# Reading the interface of a minibinder, swap by swap

The target is a putative restriction endonuclease domain-containing protein from Cyanobacteriota.

Target sequence: MFSIEEKSLSFEEYLNYDNGDDFSYELVEGKLELMNPPTLLHLLISKFLEEIFGQQIKADNLSLVCLQGAGIRTGVNKSRIPDLAIFPLSILQSQLDRSAVFETPPQLVVEIVSPESRKRDYRYKRSEYAALGIPEYWIIDPQNQIITILQWDEGLYEERVFQGKEMIISQQFSKLTLTVEQIFNQPLQ

Starting minibinder: MLTKEELRAIIEVLEPLYEELYDYIPEHIDKEGDDDDTEEIRKAILQYRKVNYALTRAERELEQ

Structure prediction before any mutation:
Amino acid sequence: MFSIEEKSLSFEEYLNYDNGDDFSYELVEGKLELMNPPTLLHLLISKFLEEIFGQQIKADNLSLVCLQGAGIRTGVNKSRIPDLAIFPLSILQSQLDRSAVFETPPQLVVEIVSPESRKRDYRYKRSEYAALGIPEYWIIDPQNQIITILQWDEGLYEERVFQGKEMIISQQFSKLTLTVEQIFNQPLQ
Amino acid sequence: MLTKEELRAIIEVLEPLYEELYDYIPEHIDKEGDDDDTEEIRKAILQYRKVNYALTRAERELEQ
């Protein structure tokens, strides 16, 4: 029998955690939070966006790297695993055989949400990412067909919602030409 | 150089504040309000950053 309420994990204990299953966990207030398996649509959107960001990074010769499934330490007893994160290229100086959980904050984070994760992504993760000073946070909602882009400004996020044929406006990628319609439809092609 | 007892005391004082801020900020982070409400949330986030840094450092020093 597995007891869930027994103890809080430190960040170092989290990095070394292995209970023998194949699931991924976030660390929230010292406790493991199981990540639900993604839907196929979730995976396709994530893959599409990773390709788009990679192309833009290369085209503009930016010293950045886009990672899927990399962890971010967001607090003393908190760690998140966003769908995508764009880091300074300097993270390649890290020890490559260690867990990809970084204390260096990324420049841009993407979360693809489901109905049950909306409070987490729109409130809790928003708060954690704002506290880290992450410049740009994308919340992609396939059910409602909207994309919320949050721009960090003096401690808080200023948000803008995009939908339909609107073109995404990104400060981190000012040359990006990408519509909401493309994000939700092109991964299916 | 702080002793282990001093580090534990720092953690005991700051952890309740850390948890209080973590409960407060998400409930207010997306609310529209006047300038005073916005400044209150900004101060909370900045305090959370400082408390988080202090706790992270104290825990790291205890573990060496």

Every structure and effect described here comes from comparing computed models of the complex, and none has been measured.

## Trial 1: I29E/R60K

The starting design is the first template, the design that a variant has to beat. Its loop residue I29 rests against target R123 and R126, while R60, in its second helix, forms a salt bridge with target E103 near the like-charged R73.

Variant I29E/R60K has lower predicted affinity than the template and is set aside. E29 of the binder pairs with target R126 and hydrogen-bonds to S127 but leaves R123, while K60 behaves much as arginine did. Binder I41, I45 and N52 also lose some packing, which may outweigh the new bonds.

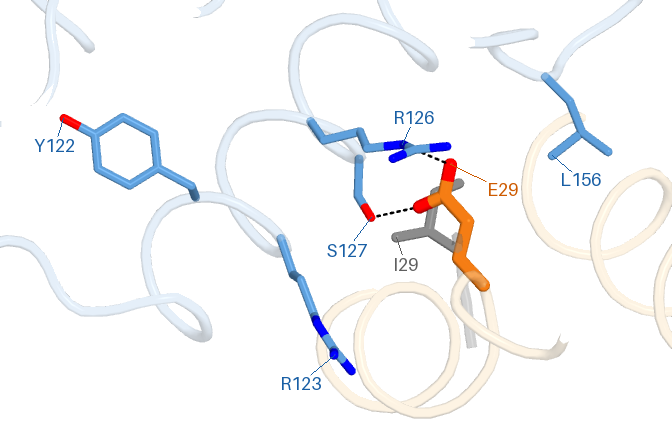
I29E near target R123, R126 and S127, with the old side chain gray, the new one orange and target residues blue. Each close-up shows one of several predicted models, with close polar atoms joined by dashes; some don't hold up in repeat predictions, and the text doesn't count them.

## Trial 2: Y18G

Y18, in the binder's first helix, lies against target V76 and hydrogen-bonds to its backbone and to N77 and K78.

With Y18G, the predicted hold on the target tightens, and this variant becomes the template. Glycine makes no lasting contact, but binder I29 now reaches target S127, L46 reaches G155, and R49 bonds to the L132 backbone, while I45 and N52 shed some packing. Removing the ring may let the helices settle more favorably.

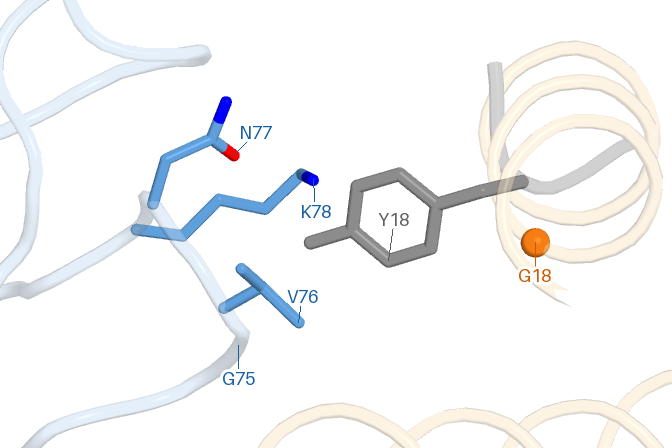
Y18G beside target V76, N77 and K78.

## Trial 3: P26Y/I45L

Binder P26, in the first helix, nestles against target R123, Y124 and S127. I45, in the second, touches target A130, G155 and L156.

According to the prediction, P26Y/I45L makes the binder far worse at holding the target, so the template stays. The model cannot place the variant reliably. Tyrosine may be too large for proline's niche, but either swap could be responsible.

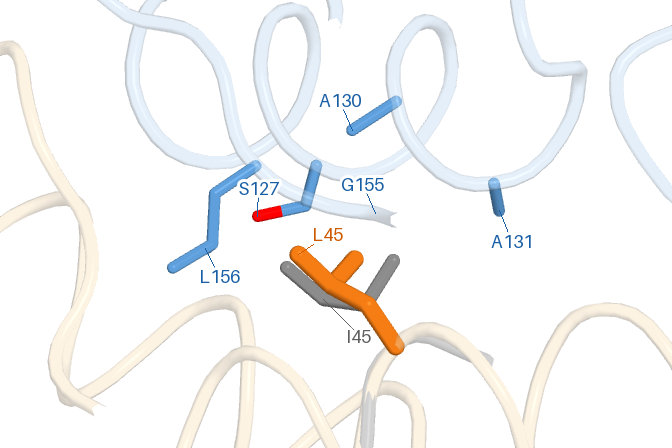
I45L laid onto the earlier design's pose, near target A130, G155 and L156.

## Trial 4: R42W

R42, in the binder's second helix, hydrogen-bonds to the backbone of target D153 and E154 and lies along E154 and L156.

In the presence of R42W, predicted binding appears greatly diminished, with no dependable docking arrangement, and arginine is kept. A rigid aromatic ring probably cannot replace a flexible, positive side chain that offers several hydrogen-bond donors to this acidic turn.

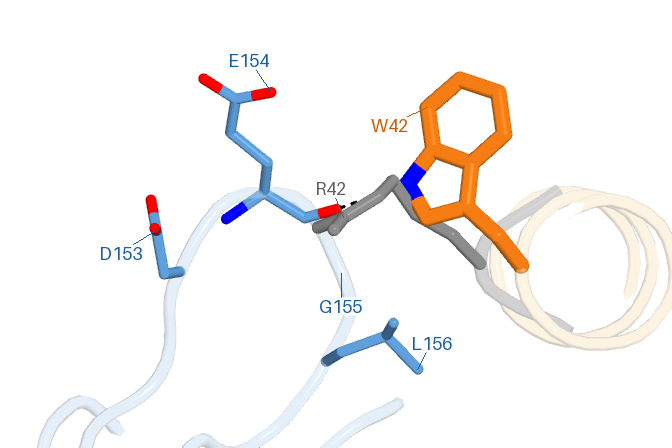
R42W near target D153, E154 and L156.

## Trial 5: E19P/Y22R

Both positions belong to the binder's first helix. E19 has no persistent partner, whereas Y22 sits among target E29, K78, Y124 and E128 and hydrogen-bonds to E128.

Variant E19P/Y22R has much lower predicted affinity and is dropped. Its position on the target is uncertain. Proline may distort the helix, arginine may fit poorly where the ring sat, or both.

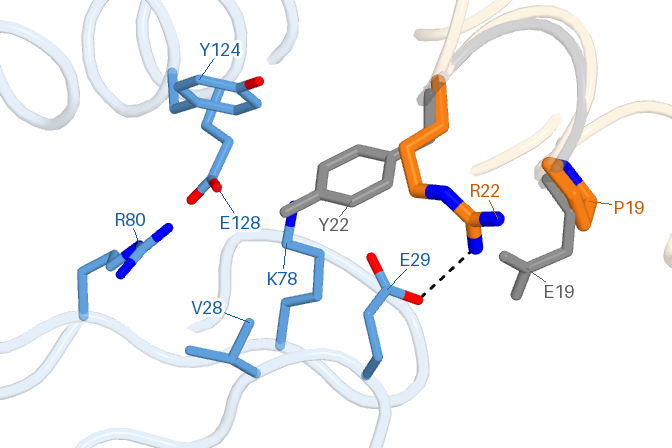
E19P/Y22R with target E29, K78, Y124 and E128.

## Trial 6: R60Q

Binder R60 lies between opposite charges, attracted by target E103 and close to the positive R73.

With R60Q, the predicted hold is essentially unchanged, and the template keeps arginine. Glutamine hydrogen-bonds to target E103. Giving up the salt bridge while also removing the repulsion plausibly makes an even trade.

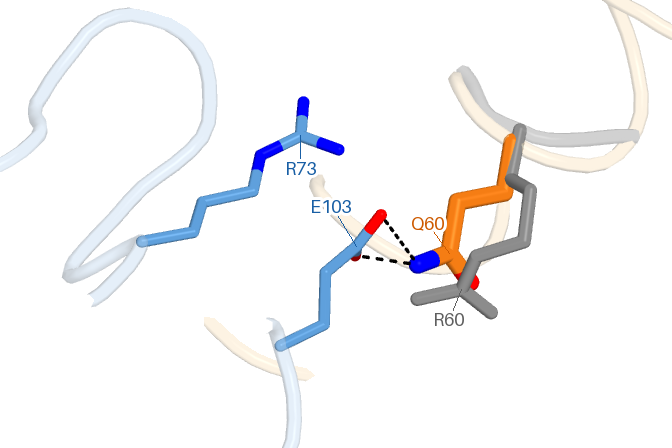
R60Q near target R73 and E103.

## Trial 7: P26R/R49N

Binder P26 contacts target R123, Y124 and S127. R49, in the second helix, leans on target A131 and hydrogen-bonds to the backbone of A131 and L132.

According to the prediction, P26R/R49N leaves the binder far worse at holding the target, and neither swap is kept. No trustworthy complex emerges. Asparagine may be too short to reach those backbone groups, and arginine at 26 would bring a positive charge toward target R123, but the effects cannot be separated.

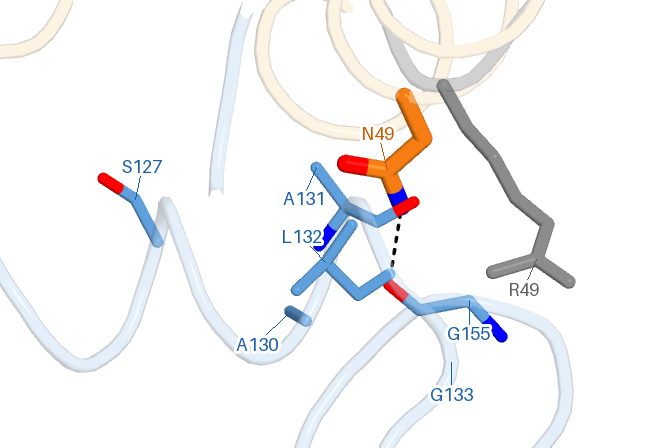
R49N near target A130, A131 and L132.

## Trial 8: R49F/R60Q

These swaps replace binder R49, which bonds to the backbone of target A131 and L132, and R60, the partner of target E103.

In the presence of R49F/R60Q, modelled binding appears sharply diminished, and the template stands. The variant finds no convincing placement. Since R60Q alone made little difference, R49F is the likely cause: a phenyl ring cannot donate hydrogen bonds to the carbonyls at the end of a target helix.

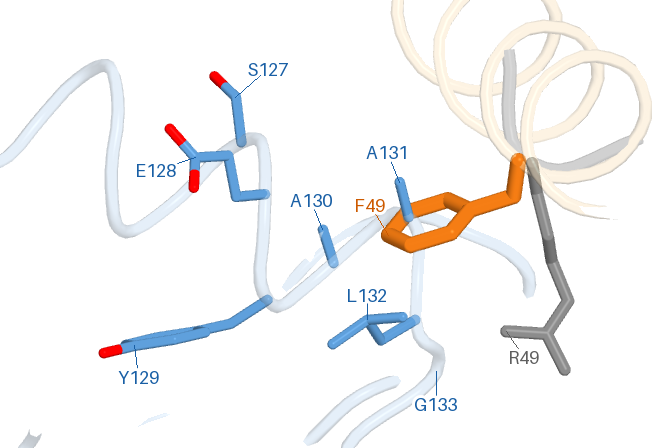
R49F laid onto the earlier design's pose, near target A130, A131 and L132.

## Trial 9: I45Q

Binder I45 makes only nonpolar contacts, with target A130, G155 and L156.

Variant I45Q has higher predicted affinity and becomes the template. Glutamine still touches target A130 and L156, and adds hydrogen bonds to the side chain and backbone of S127. Binder P26 and T56 also gain hydrogen bonds, though E59 loses a salt bridge to target R73. This partly polar site seems to suit a side chain with a nonpolar stem and an amide tip.

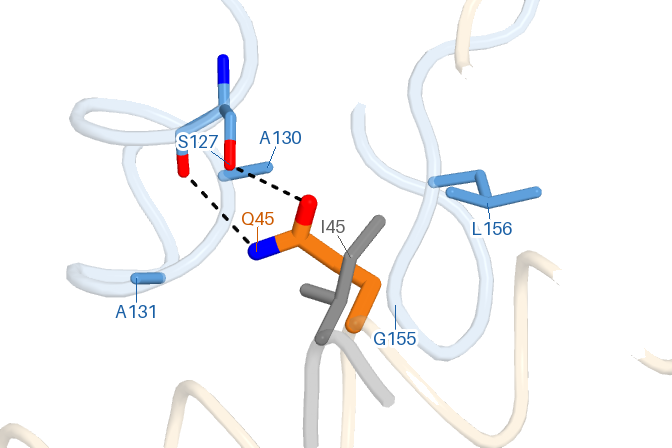
I45Q among target S127, A130 and L156.

## Trial 10: R42Y

Binder R42 still bonds to the backbone of target D153 and E154, with its stem along E154 and L156.

With R42Y, the predicted hold loosens, so arginine remains. Tyrosine touches only target L156, and binder I29, I41 and Q45 each lose some packing. As with tryptophan, the likely problem is that a ring cannot reproduce arginine's bonds to the turn.

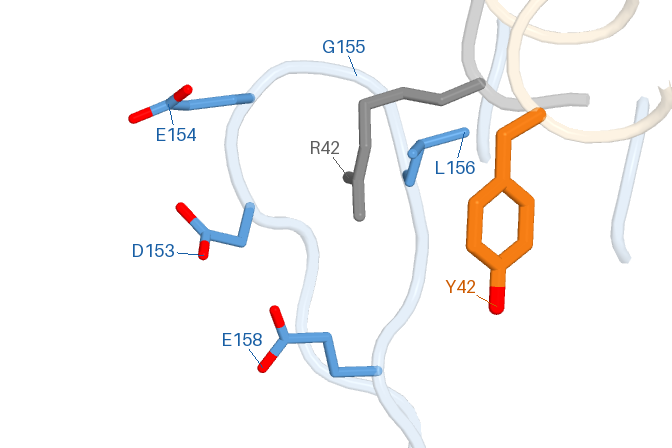
R42Y near target D153, E154 and L156.

## Trial 11: E19K/I41L

Binder E19 has no regular contact with the target, and I41, in the second helix, rests on target L156.

According to the prediction, E19K/I41L makes the binder better at holding the target, and both swaps enter the template. K19 forms a salt bridge with target E29, while L41 keeps the contact with L156. The charge reversal is an appealing explanation, especially as binder D23 also lies near that glutamate, but a better leucine fit could contribute too.

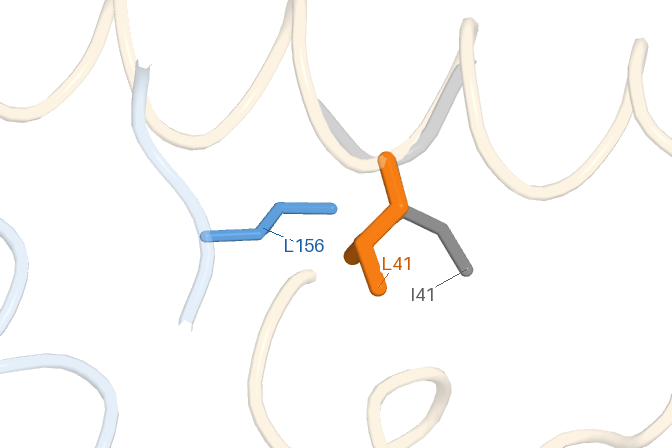
I41L beside target L156.

## Trial 12: T38K

T38, in the binder's second helix, only grazes target L156.

In the presence of T38K, predicted binding appears unaffected, and the swap is not carried forward. Lysine lies along target L156 and forms a salt bridge with E158. The cost of ordering a flexible side chain and displacing its water may cancel that gain.

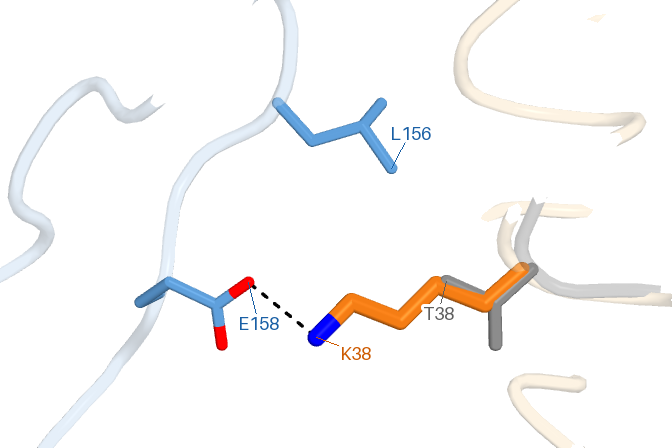
T38K near target L156 and E158.

## Trial 13: I25S

I25, in the binder's first helix, makes only glancing contact with target S127.

Variant I25S has lower predicted affinity, so isoleucine stays. Serine meets target S127 just as lightly, and binder P26 and Q45 even gain packing there. The contacts do not explain the loss; isoleucine may help support the binder's own fold.

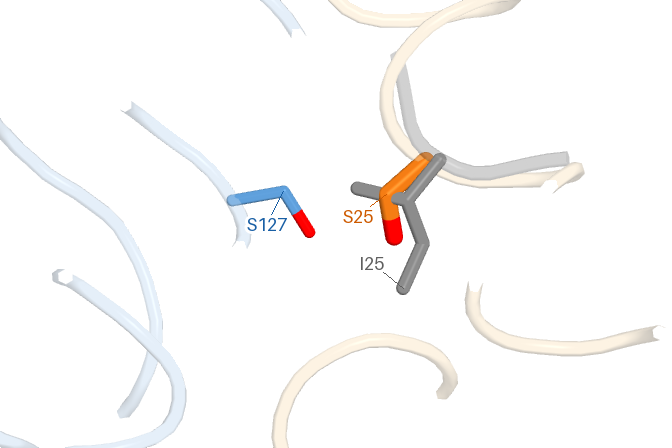
I25S beside target S127.

## Trial 14: K43E

K43, in the binder's second helix, has no consistent partner on the target.

With K43E, the predicted hold stays about the same, and the template is retained. Glutamate finds no partner either, so charge probably matters little this far from the target's surface.

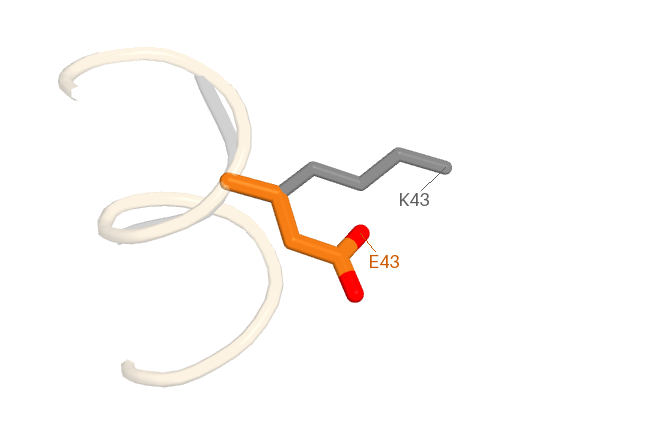
K43E, with no target residue close enough to be drawn.

## Trial 15: P26V/T56I

Binder P26 touches target R123 and Y124, and its backbone hydrogen-bonds to R123. T56, in the second helix, meets target R73 and G75 and hydrogen-bonds to the V76 backbone.

According to the prediction, P26V/T56I makes the binder worse at holding the target, and it is not adopted. Valine preserves proline's contacts, while isoleucine trades threonine's hydrogen bond for packing against target V76. Binder Q45 also loses its bond to the side chain of target S127. These lost bonds may matter, though neither swap is tested alone.

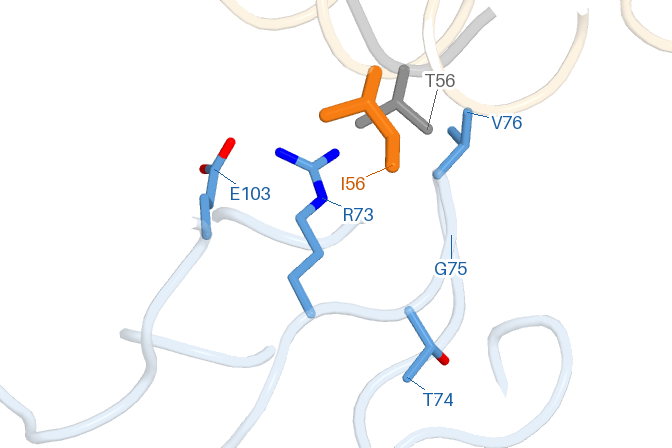
T56I near target R73, G75 and V76.

## What the target asks of a binder

The best design is the template from trial 11. It carries Y18G/E19K/I41L/I45Q, has a confidently modelled interface, and is predicted to bind far better than the starting design.

Final minibinder: MLTKEELRAIIEVLEPLGKELYDYIPEHIDKEGDDDDTEELRKAQLQYRKVNYALTRAERELEQ

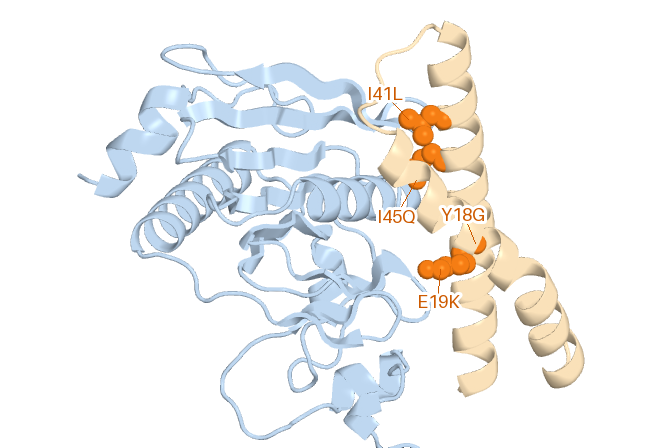
The whole final complex, with the target pale blue, the binder pale orange and side chains that differ from the start as orange spheres.

The predictions favor a second helix that offers hydrogen bonds to the target's backbone: arginine at binder position 42 for D153 and E154, glutamine at 45 for S127, and probably arginine at 49 for A131 and L132. T56 does similar work at target V76. Beside these, leucine at 41 provides a nonpolar contact with target L156.

In the first helix, they favor glycine over tyrosine at 18 and isoleucine over serine at 25. Lysine at 19 complements target E29, though its benefit is seen only together with L41. Binder Y22, P26 and I29 cover the target surface around R123, Y124, R126 and E128 and look worth keeping, although each is replaced only in paired swaps.

The models argue against aromatic rings at 42 and probably at 49, and suggest caution with proline at 19. Binder positions 38, 43 and 60 tolerate the single swaps tried, and an added salt bridge does not by itself guarantee tighter predicted binding.